# Designing a minibinder for a Bacteroidota GNAT acetyltransferase

A loop histidine, its ring able both to pack and to hydrogen-bond, marked one end of the binding site on this GNAT-family acetyltransferase from Bacteroidota. A second loop and a mostly polar helical stretch made up the rest. The binder was a three-helix protein of 65 residues.

Target sequence: MENIHFKIAETAQDFEDGKKLFEEYAASLYFDLGFQGFKNELAAISLQYQPPEGALLICIYNKEAVGCAGIRKLSENTAELKRLYVKPAFRRLKIGKELLALAIDTAKKLHYQYIRLDTVPGQEKAQELYHHLGFYTIDAYRHNPIAGTIYMEKKLID

Starting binder: SAHERRRRNLIEDAINEIRQYASDLRKAGSPEQRRLIASEEIFDDLVKRLAGILEALEEEIEKEQ

A model of the two together, with the target as the first chain:
Amino acid sequence: MENIHFKIAETAQDFEDGKKLFEEYAASLYFDLGFQGFKNELAAISLQYQPPEGALLICIYNKEAVGCAGIRKLSENTAELKRLYVKPAFRRLKIGKELLALAIDTAKKLHYQYIRLDTVPGQEKAQELYHHLGFYTIDAYRHNPIAGTIYMEKKLID
Amino acid sequence: SAHERRRRNLIEDAINEIRQYASDLRKAGSPEQRRLIASEEIFDDLVKRLAGILEALEEEIEKEQ
């Protein structure tokens, strides 16, 4: 009996769950997220990831938050996807693909025309998923000191 | 060019850092949340990141000479 469901963070507990998942995401990287203002992002998670500009998606498995994806405003018509993460023990359940699909749908409902992301070497499974869902490679739209960073975009308007 | 794009991206990063911080302060819904966002720790981190962006910008300008 699988008890998997997805929600948009609304309560203080939802955002605390999100902070823990963001910290696990950061700990899984071979580099520090300081250049992206991660400390402030954690402190202001409920402000940066709330409608109408953003959202935080949480996956719940048996009452445990096991995955997340964040949507933030990048510009007036473009959202950014941040912090797509699923706990290692739950990766065989296709939660990452579902979180990404829901993030795309959420960005559409927030009226963005585009959604963008950057991805670094070592995230090849995520990169394959992005390509499968119609993301295409674009020129860098921000500074990222991590060598080999790839920038991708998807059109949200048909 | 790559140098022009990198310089533009660094300028946009600085603008976005400031814009995000201002937005967080404006959206803070309680005195406690506002104090957290305005805390010395968060502000010093922002200043450090902006200084790093400015250093990278100076390096890009020097490379163009």
């Amino acid at each position: 009996m699988e008890n998997i469901h997805f929600k948009i963070a609304e309560t203080a507990q939802d955002f605390e769950d999100g902070k823990k998942l963001f910290e696990e995401y950061a700990a899984s990287l071979y580099f520090d997220l300081g250049f992206q203002g991660f400390k402030n992002e954690l402190a202001a998670i409920s402000l940066q990831y709330q409608p109408p500009e953003g959202a935080l998606l949480i996956c719940i498995y048996n009452k445990e938050a096991v995955g997340c994806a964040g949507i933030r405003k990048l510009s007036e018509n473009t959202a950014e996807l941040k912090r797509l993460y699923v706990k290692p023990a739950f990766r065989r359940l296709k939660i990452g693909k579902e979180l990404l699909a829901l993030a795309i749908d959420t960005a559409k409902k927030l009226h963005y025309q585009y959604i963008r992301l950057d991805t670094v070497p070592g995230q090849e499974k995520a990169q394959e998923l992005y390509h499968h869902l119609g993301f295409y490679t674009i020129d860098a739209y921000r500074h990222n000191p991590i060598a080999g960073t790839i920038y991708m975009e998807k059109k949200l308007i048909d | 060019s790559a140098h022009e794009r990198r310089r533009r991206n660094l300028i946009e990063d600085a603008i976005n850092e400031i814009r995000q911080y201002a937005s967080d302060l404006r959206k803070a819904g309680s005195p406690e949340q506002r104090r957290l966002i305005a805390s010395e720790e968060i502000f010093d981190d922002l200043v450090k990141r902006l200084a790093g962006i400015l250093e990278a910008l100076e390096e890009e300008i020097e490379k163009e000479q």

All structures and outcomes here came from prediction, so effects on binding are plausible estimates rather than measurements.

Initially, binder helix 1 ran from the target loop spanning Asp139 to His143 across to target Asn40 and Gln48. Helix 2 lay against target Ala43, Ala44 and Leu47, and helix 3 met target Phe35 and Lys39. Each trial modified the current lead, meaning the best design up to that point. All replacements were in the binder.

## Trial 1: A28E/I42V

Binder Ala28, in a loop, grazed target Leu47, while Ile42 on helix 3 packed against target Lys39 and Asn40. The variant ranked far lower than the start and had no reliable binding pose. Valine may have left a gap, or glutamate may have been poorly suited to a hydrophobic neighbor.

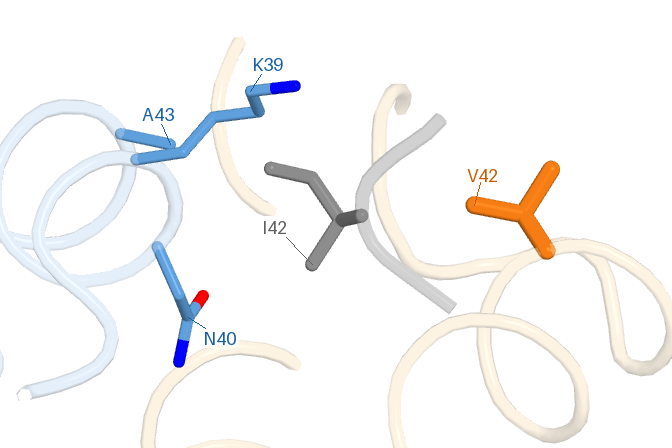
I42V overlaid on the earlier pose near target Lys39, Asn40 and Ala43, with the old side chain gray, the new one orange and target residues blue. In every panel, a dashed line is a polar contact in that particular model; some don't hold up in repeat predictions, and the text doesn't count them.

## Trial 2: E17W/L36M/I42M

Binder Glu17 on helix 1 brushed target Phe35 and Gln36, Leu36 on helix 2 rested on target Ala43, and Ile42 lay against target Lys39 and Asn40. Computed binding fell sharply, and the model could not place the binder with confidence. The bulky tryptophan or the flexible methionines could have disturbed the fit.

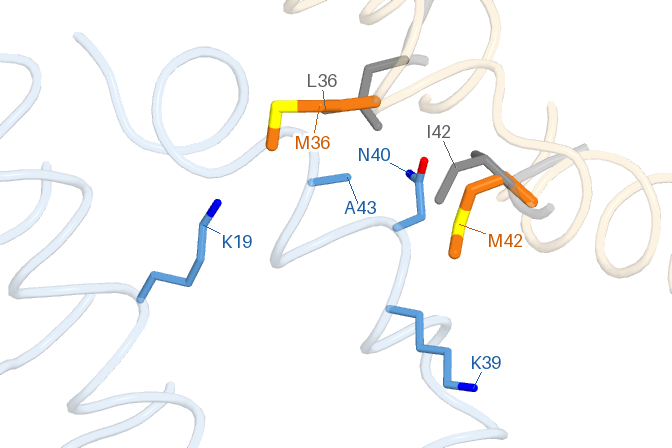
I42M and L36M with target Lys19, Lys39, Asn40 and Ala43.

## Trial 3: K27Y/A28F

Binder Lys27 on helix 1 packed against target Leu47 and formed a salt bridge with target Glu53, while Ala28 only skimmed that leucine. The pair was computed to be strongly unfavorable. No dependable pose emerged, perhaps because two adjacent rings crowded the end of the helix.

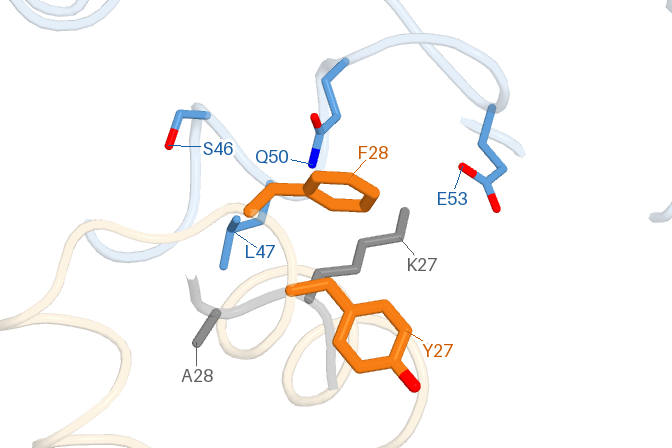
A28F and K27Y overlaid on the earlier pose near target Ser46, Leu47, Gln50 and Glu53.

## Trial 4: R5E/L36R

Binder Arg5 on helix 1 made a salt bridge with target Asp139, and Leu36 touched target Ala43. The ranking was essentially unchanged, and the starting design remained the current lead. Glu5 put a like charge near the aspartate, while Arg36 still packed on the alanine. The salt bridge may have mattered little, unless the two effects canceled.

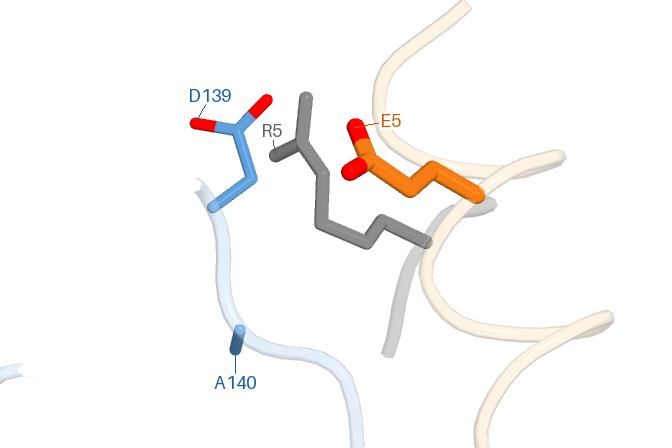
R5E beside target Asp139 and Ala140.

## Trial 5: E17Q/Q20I/Q33I

Binder Glu17 lightly contacted target Phe35 and Gln36, and Gln20 on helix 1 packed against target Gln48. Gln33 on helix 2 hydrogen-bonded to target Ser46 and lay on target Leu47. This variant ranked much lower, with its placement uncertain. Isoleucine cannot make a side-chain hydrogen bond, so losing the link to the serine was one possible cause.

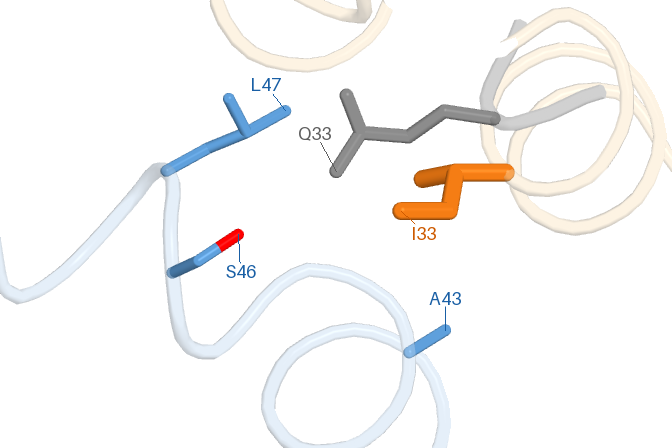
Q33I near target Ala43, Ser46 and Leu47.

## Trial 6: Y21R/D24E/I42L

On helix 1, binder Tyr21 had no consistent target contact, whereas Asp24 hydrogen-bonded to target Asn40 and Gln48 and packed on target Ala44. Ile42 sat against target Lys39 and Asn40. Computed binding dropped steeply, leaving no trustworthy pose. Glutamate preserved the charge and leucine the size, so reach and branching may have mattered, although Arg21 could also have been responsible.

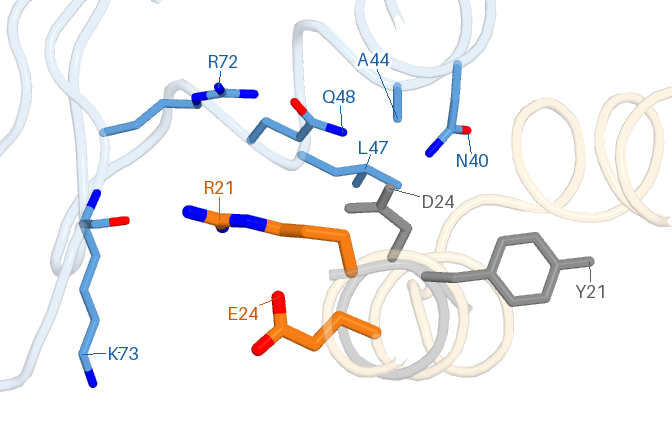
D24E and Y21R overlaid on the earlier pose near target Asn40, Ala44, Leu47, Gln48, Arg72 and Lys73.

## Trial 7: R5K/D24H/R49L

Binder Arg5 paired with target Asp139, Asp24 bridged target Asn40 and Gln48, and Arg49 on helix 3 packed on target Phe35 and Gly37. The combination was computed to be highly unfavorable, with no settled pose. Since even charge reversal at position 5 had been tolerated in trial 4, His24 and Leu49 were the likelier causes.

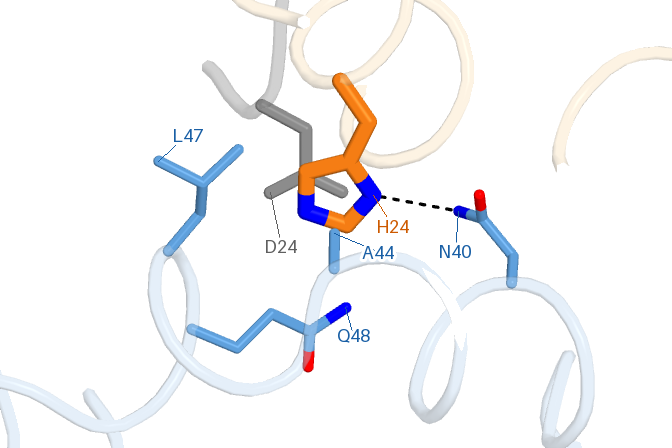
D24H among target Asn40, Ala44, Leu47 and Gln48.

## Trial 8: D13S/R49N

Binder Asp13 on helix 1 packed against target Arg142 and hydrogen-bonded to the backbone of target His143. Arg49 lay over target Phe35 and Gly37. Computed binding went up greatly, and this variant became the current lead.

Ser13 kept the backbone hydrogen bond, while Asn49 retained the phenylalanine contact and added a hydrogen bond to the backbone of target Gly34. Elsewhere, binder Gln33 gained a bond to the backbone of target Ala43, and binder Asp45 formed a salt bridge with target Lys39. The binder's Lys27 salt bridge and Leu36 packing were lost. Short polar side chains may have let the helices settle against the exposed loop backbone, though neither replacement was tested alone.

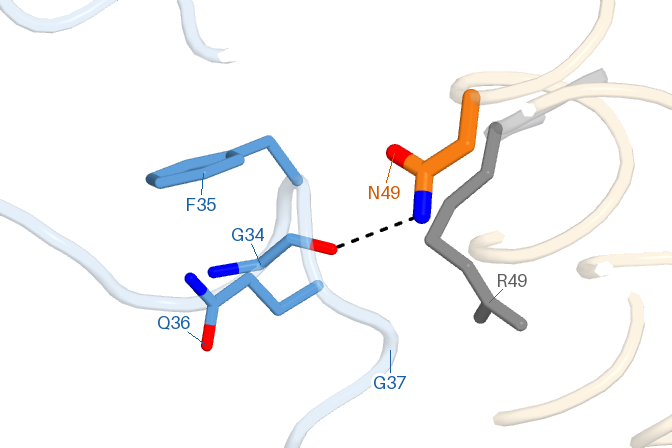
R49N beside target Gly34, Phe35, Gln36 and Gly37.

## Trial 9: K27W/L36E/I53L

Binder Lys27 still packed on target Leu47, Leu36 now only grazed target Ala43, and Ile53 on helix 3 had no persistent target contact. The variant ranked higher and took over as the current lead, carrying all three replacements forward.

Leu53 reached target His143 and Glu36 packed on target Ala43, while Trp27 made only slight contact with the target leucine. Extra hydrophobic cover for the histidine ring was a plausible benefit, but the credit could not be divided.

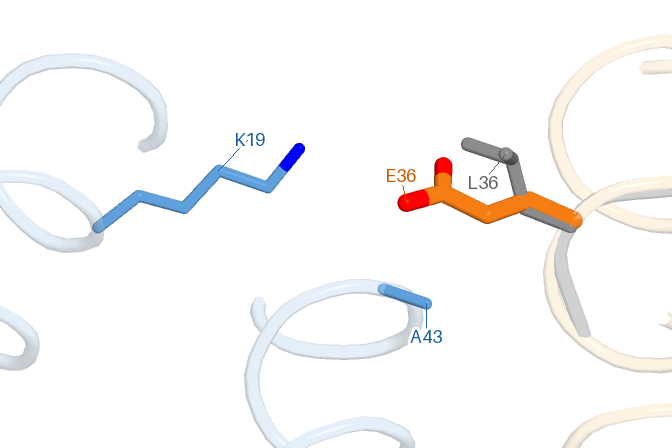
L36E with target Lys19 and Ala43.

## Trial 10: I37F/E41Q

Binder Ile37 on helix 2 packed on target Ala44, and Glu41 on helix 3 formed a salt bridge with target Lys39. These replacements ranked far below the current lead and gave no credible pose. The ring may have been too large for the space over the alanine, and glutamine removed a complementary charge.

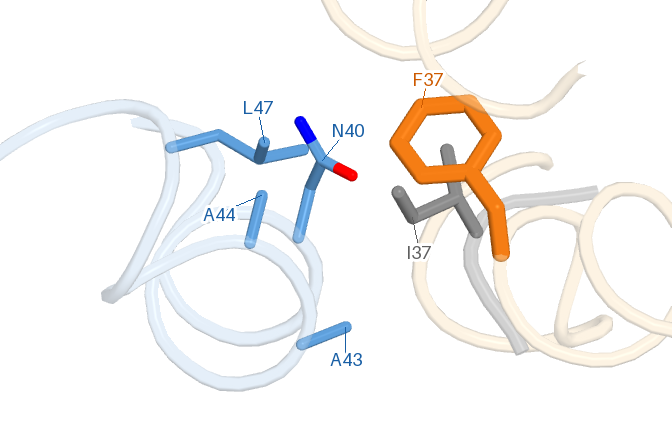
I37F overlaid on the earlier pose near target Asn40, Ala43, Ala44 and Leu47.

## Trial 11: L10A/A28L

Binder Leu10 on helix 1 packed against target His143, and Ala28 sat at the fringe of target Leu47. Computed binding went down heavily, and the pose became uncertain. Reduced packing on the histidine or added bulk in the binder's loop could each have contributed.

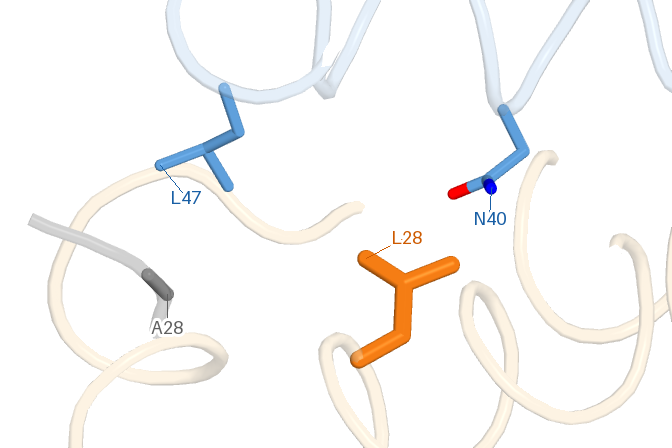
A28L overlaid on the earlier pose near target Asn40 and Leu47.

## Trial 12: D24S/E41T

Binder Asp24 hydrogen-bonded to target Asn40 and Gln48, while Glu41 paired with target Lys39. The change was computed to be unfavorable.

Ser24 made only glancing contacts, and Thr41 packed on the lysine without a salt bridge. Binder Gln20 also lost its packing on target Gln48, and binder Ile37 shifted from target Ala44 to Ala43. The short hydroxyl side chains apparently could not substitute for the carboxylates.

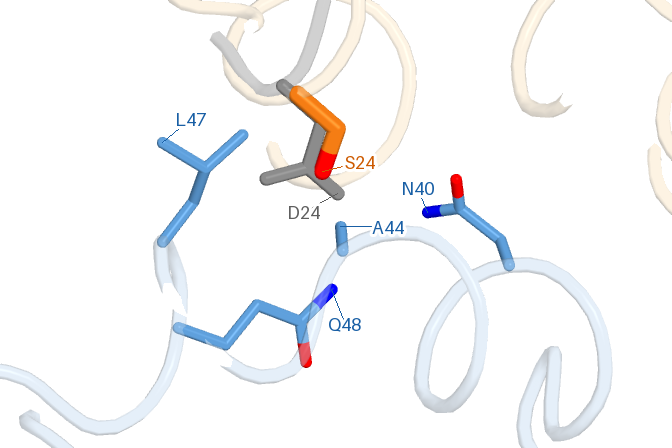
D24S among target Asn40, Ala44, Leu47 and Gln48.

## Trial 13: E17N/D24T

Binder Glu17 now skimmed target Gly37, and Asp24 linked the target amides Asn40 and Gln48. The variant ranked much lower and could not be positioned reliably. Threonine probably could not bridge both amides, though Asn17 may have shared the blame.

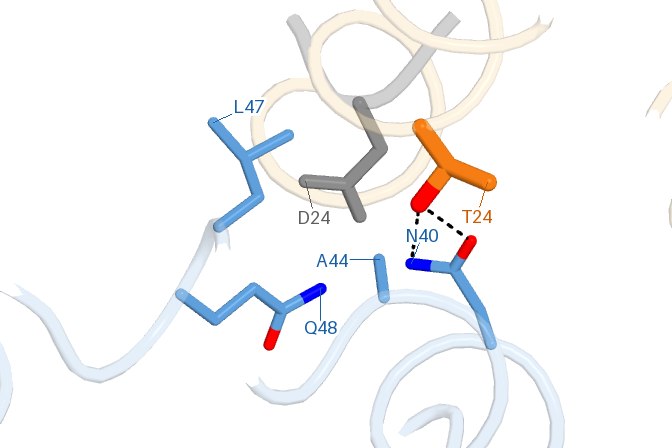
D24T with target Asn40, Ala44, Leu47 and Gln48.

## Trial 14: D24W/I42L/D45Y

Binder Asp24 bonded to target Asn40 and Gln48, Ile42 packed on target Lys39 and Asn40, and Asp45 on helix 3 paired with that lysine. A large fall in computed binding followed, with no convincing pose. Exchanging two interacting carboxylates for large rings likely sacrificed both polar contacts and fit.

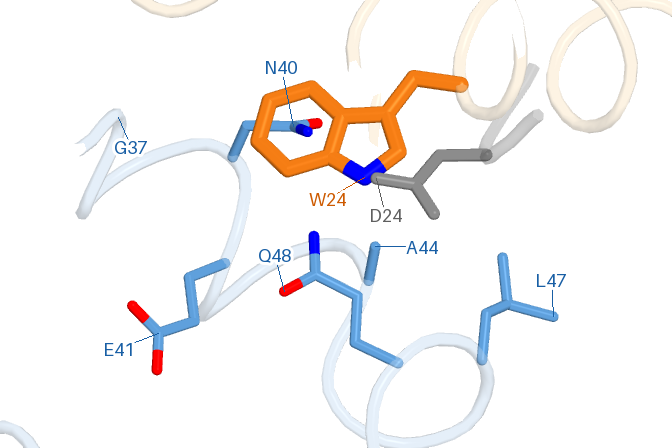
D24W overlaid on the earlier pose near target Gly37, Asn40, Glu41, Ala44, Leu47 and Gln48.

## Trial 15: L10A/L53Q

Binder Leu10 and Leu53 both packed against target His143. Replacing them ranked lower than the current lead. Ala10 and Gln53 hardly reached the histidine, suggesting that hydrophobic cover there was useful. Because L10A retained a pose here, A28L may have contributed to the larger loss in trial 11.

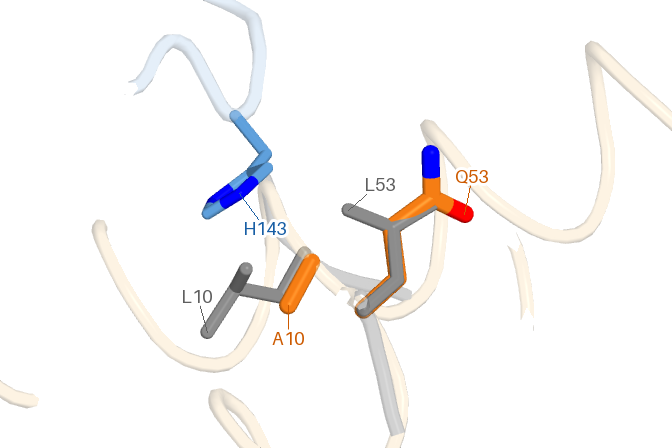
L53Q and L10A around target His143.

## Trial 16: N9W/D24T/A28Y

Binder Asn9 on helix 1 hydrogen-bonded to the backbone of target Ala140 and packed on target Tyr141 and Arg142. Asp24 bridged target Asn40 and Gln48, and Ala28 brushed target Leu47. The set was computed to be very unfavorable, and its pose was unresolved. Tryptophan likely disrupted the backbone bond, but positions 24 and 28 had also been changed in earlier losses.

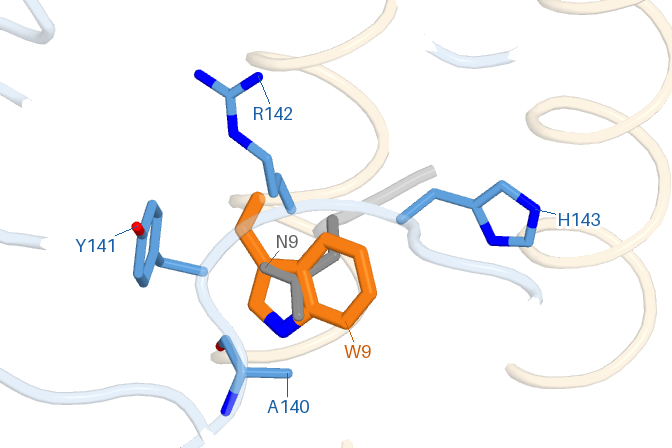
N9W beside target Ala140, Tyr141, Arg142 and His143.

## The resulting design

The best design came from trial 9 and carried D13S/K27W/L36E/R49N/I53L. It ranked far higher than the start, with a confidently predicted interface.

Final binder: SAHERRRRNLIESAINEIRQYASDLRWAGSPEQRREIASEEIFDDLVKNLAGLLEALEEEIEKEQ

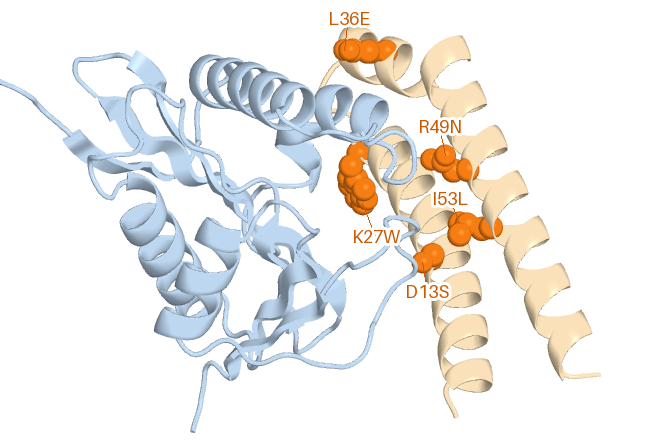
The whole final complex, with the target pale blue, the binder pale orange and side chains that differ from the start as orange spheres.

## What the predictions favored at this site

The predictions favored short polar side chains against the target's loop backbone: binder Asn9 at Ala140, Ser13 at His143 and Asn49 at Gly34. They also favored hydrophobic cover for target His143, supplied by binder Leu10 and Leu53.

Along the target's helical stretch, the preferred arrangement had binder Asp24 bridging Asn40 and Gln48, and binder Gln33 bonding to Ser46 and the Ala43 backbone. Binder Ile37 and Ile42 provided compact packing, while binder Glu41 and Asp45 complemented target Lys39. Binder positions 5 and 36 appeared more tolerant.

The changes to avoid were replacing binder Asp24 or Ile42, even conservatively, enlarging Ala28, and removing the acids facing the lysine. Every such variant ranked lower, as did those altering binder Glu17, whose faint contacts offered no explanation. Because replacements always came in groups, these preferences remained inferences about individual positions.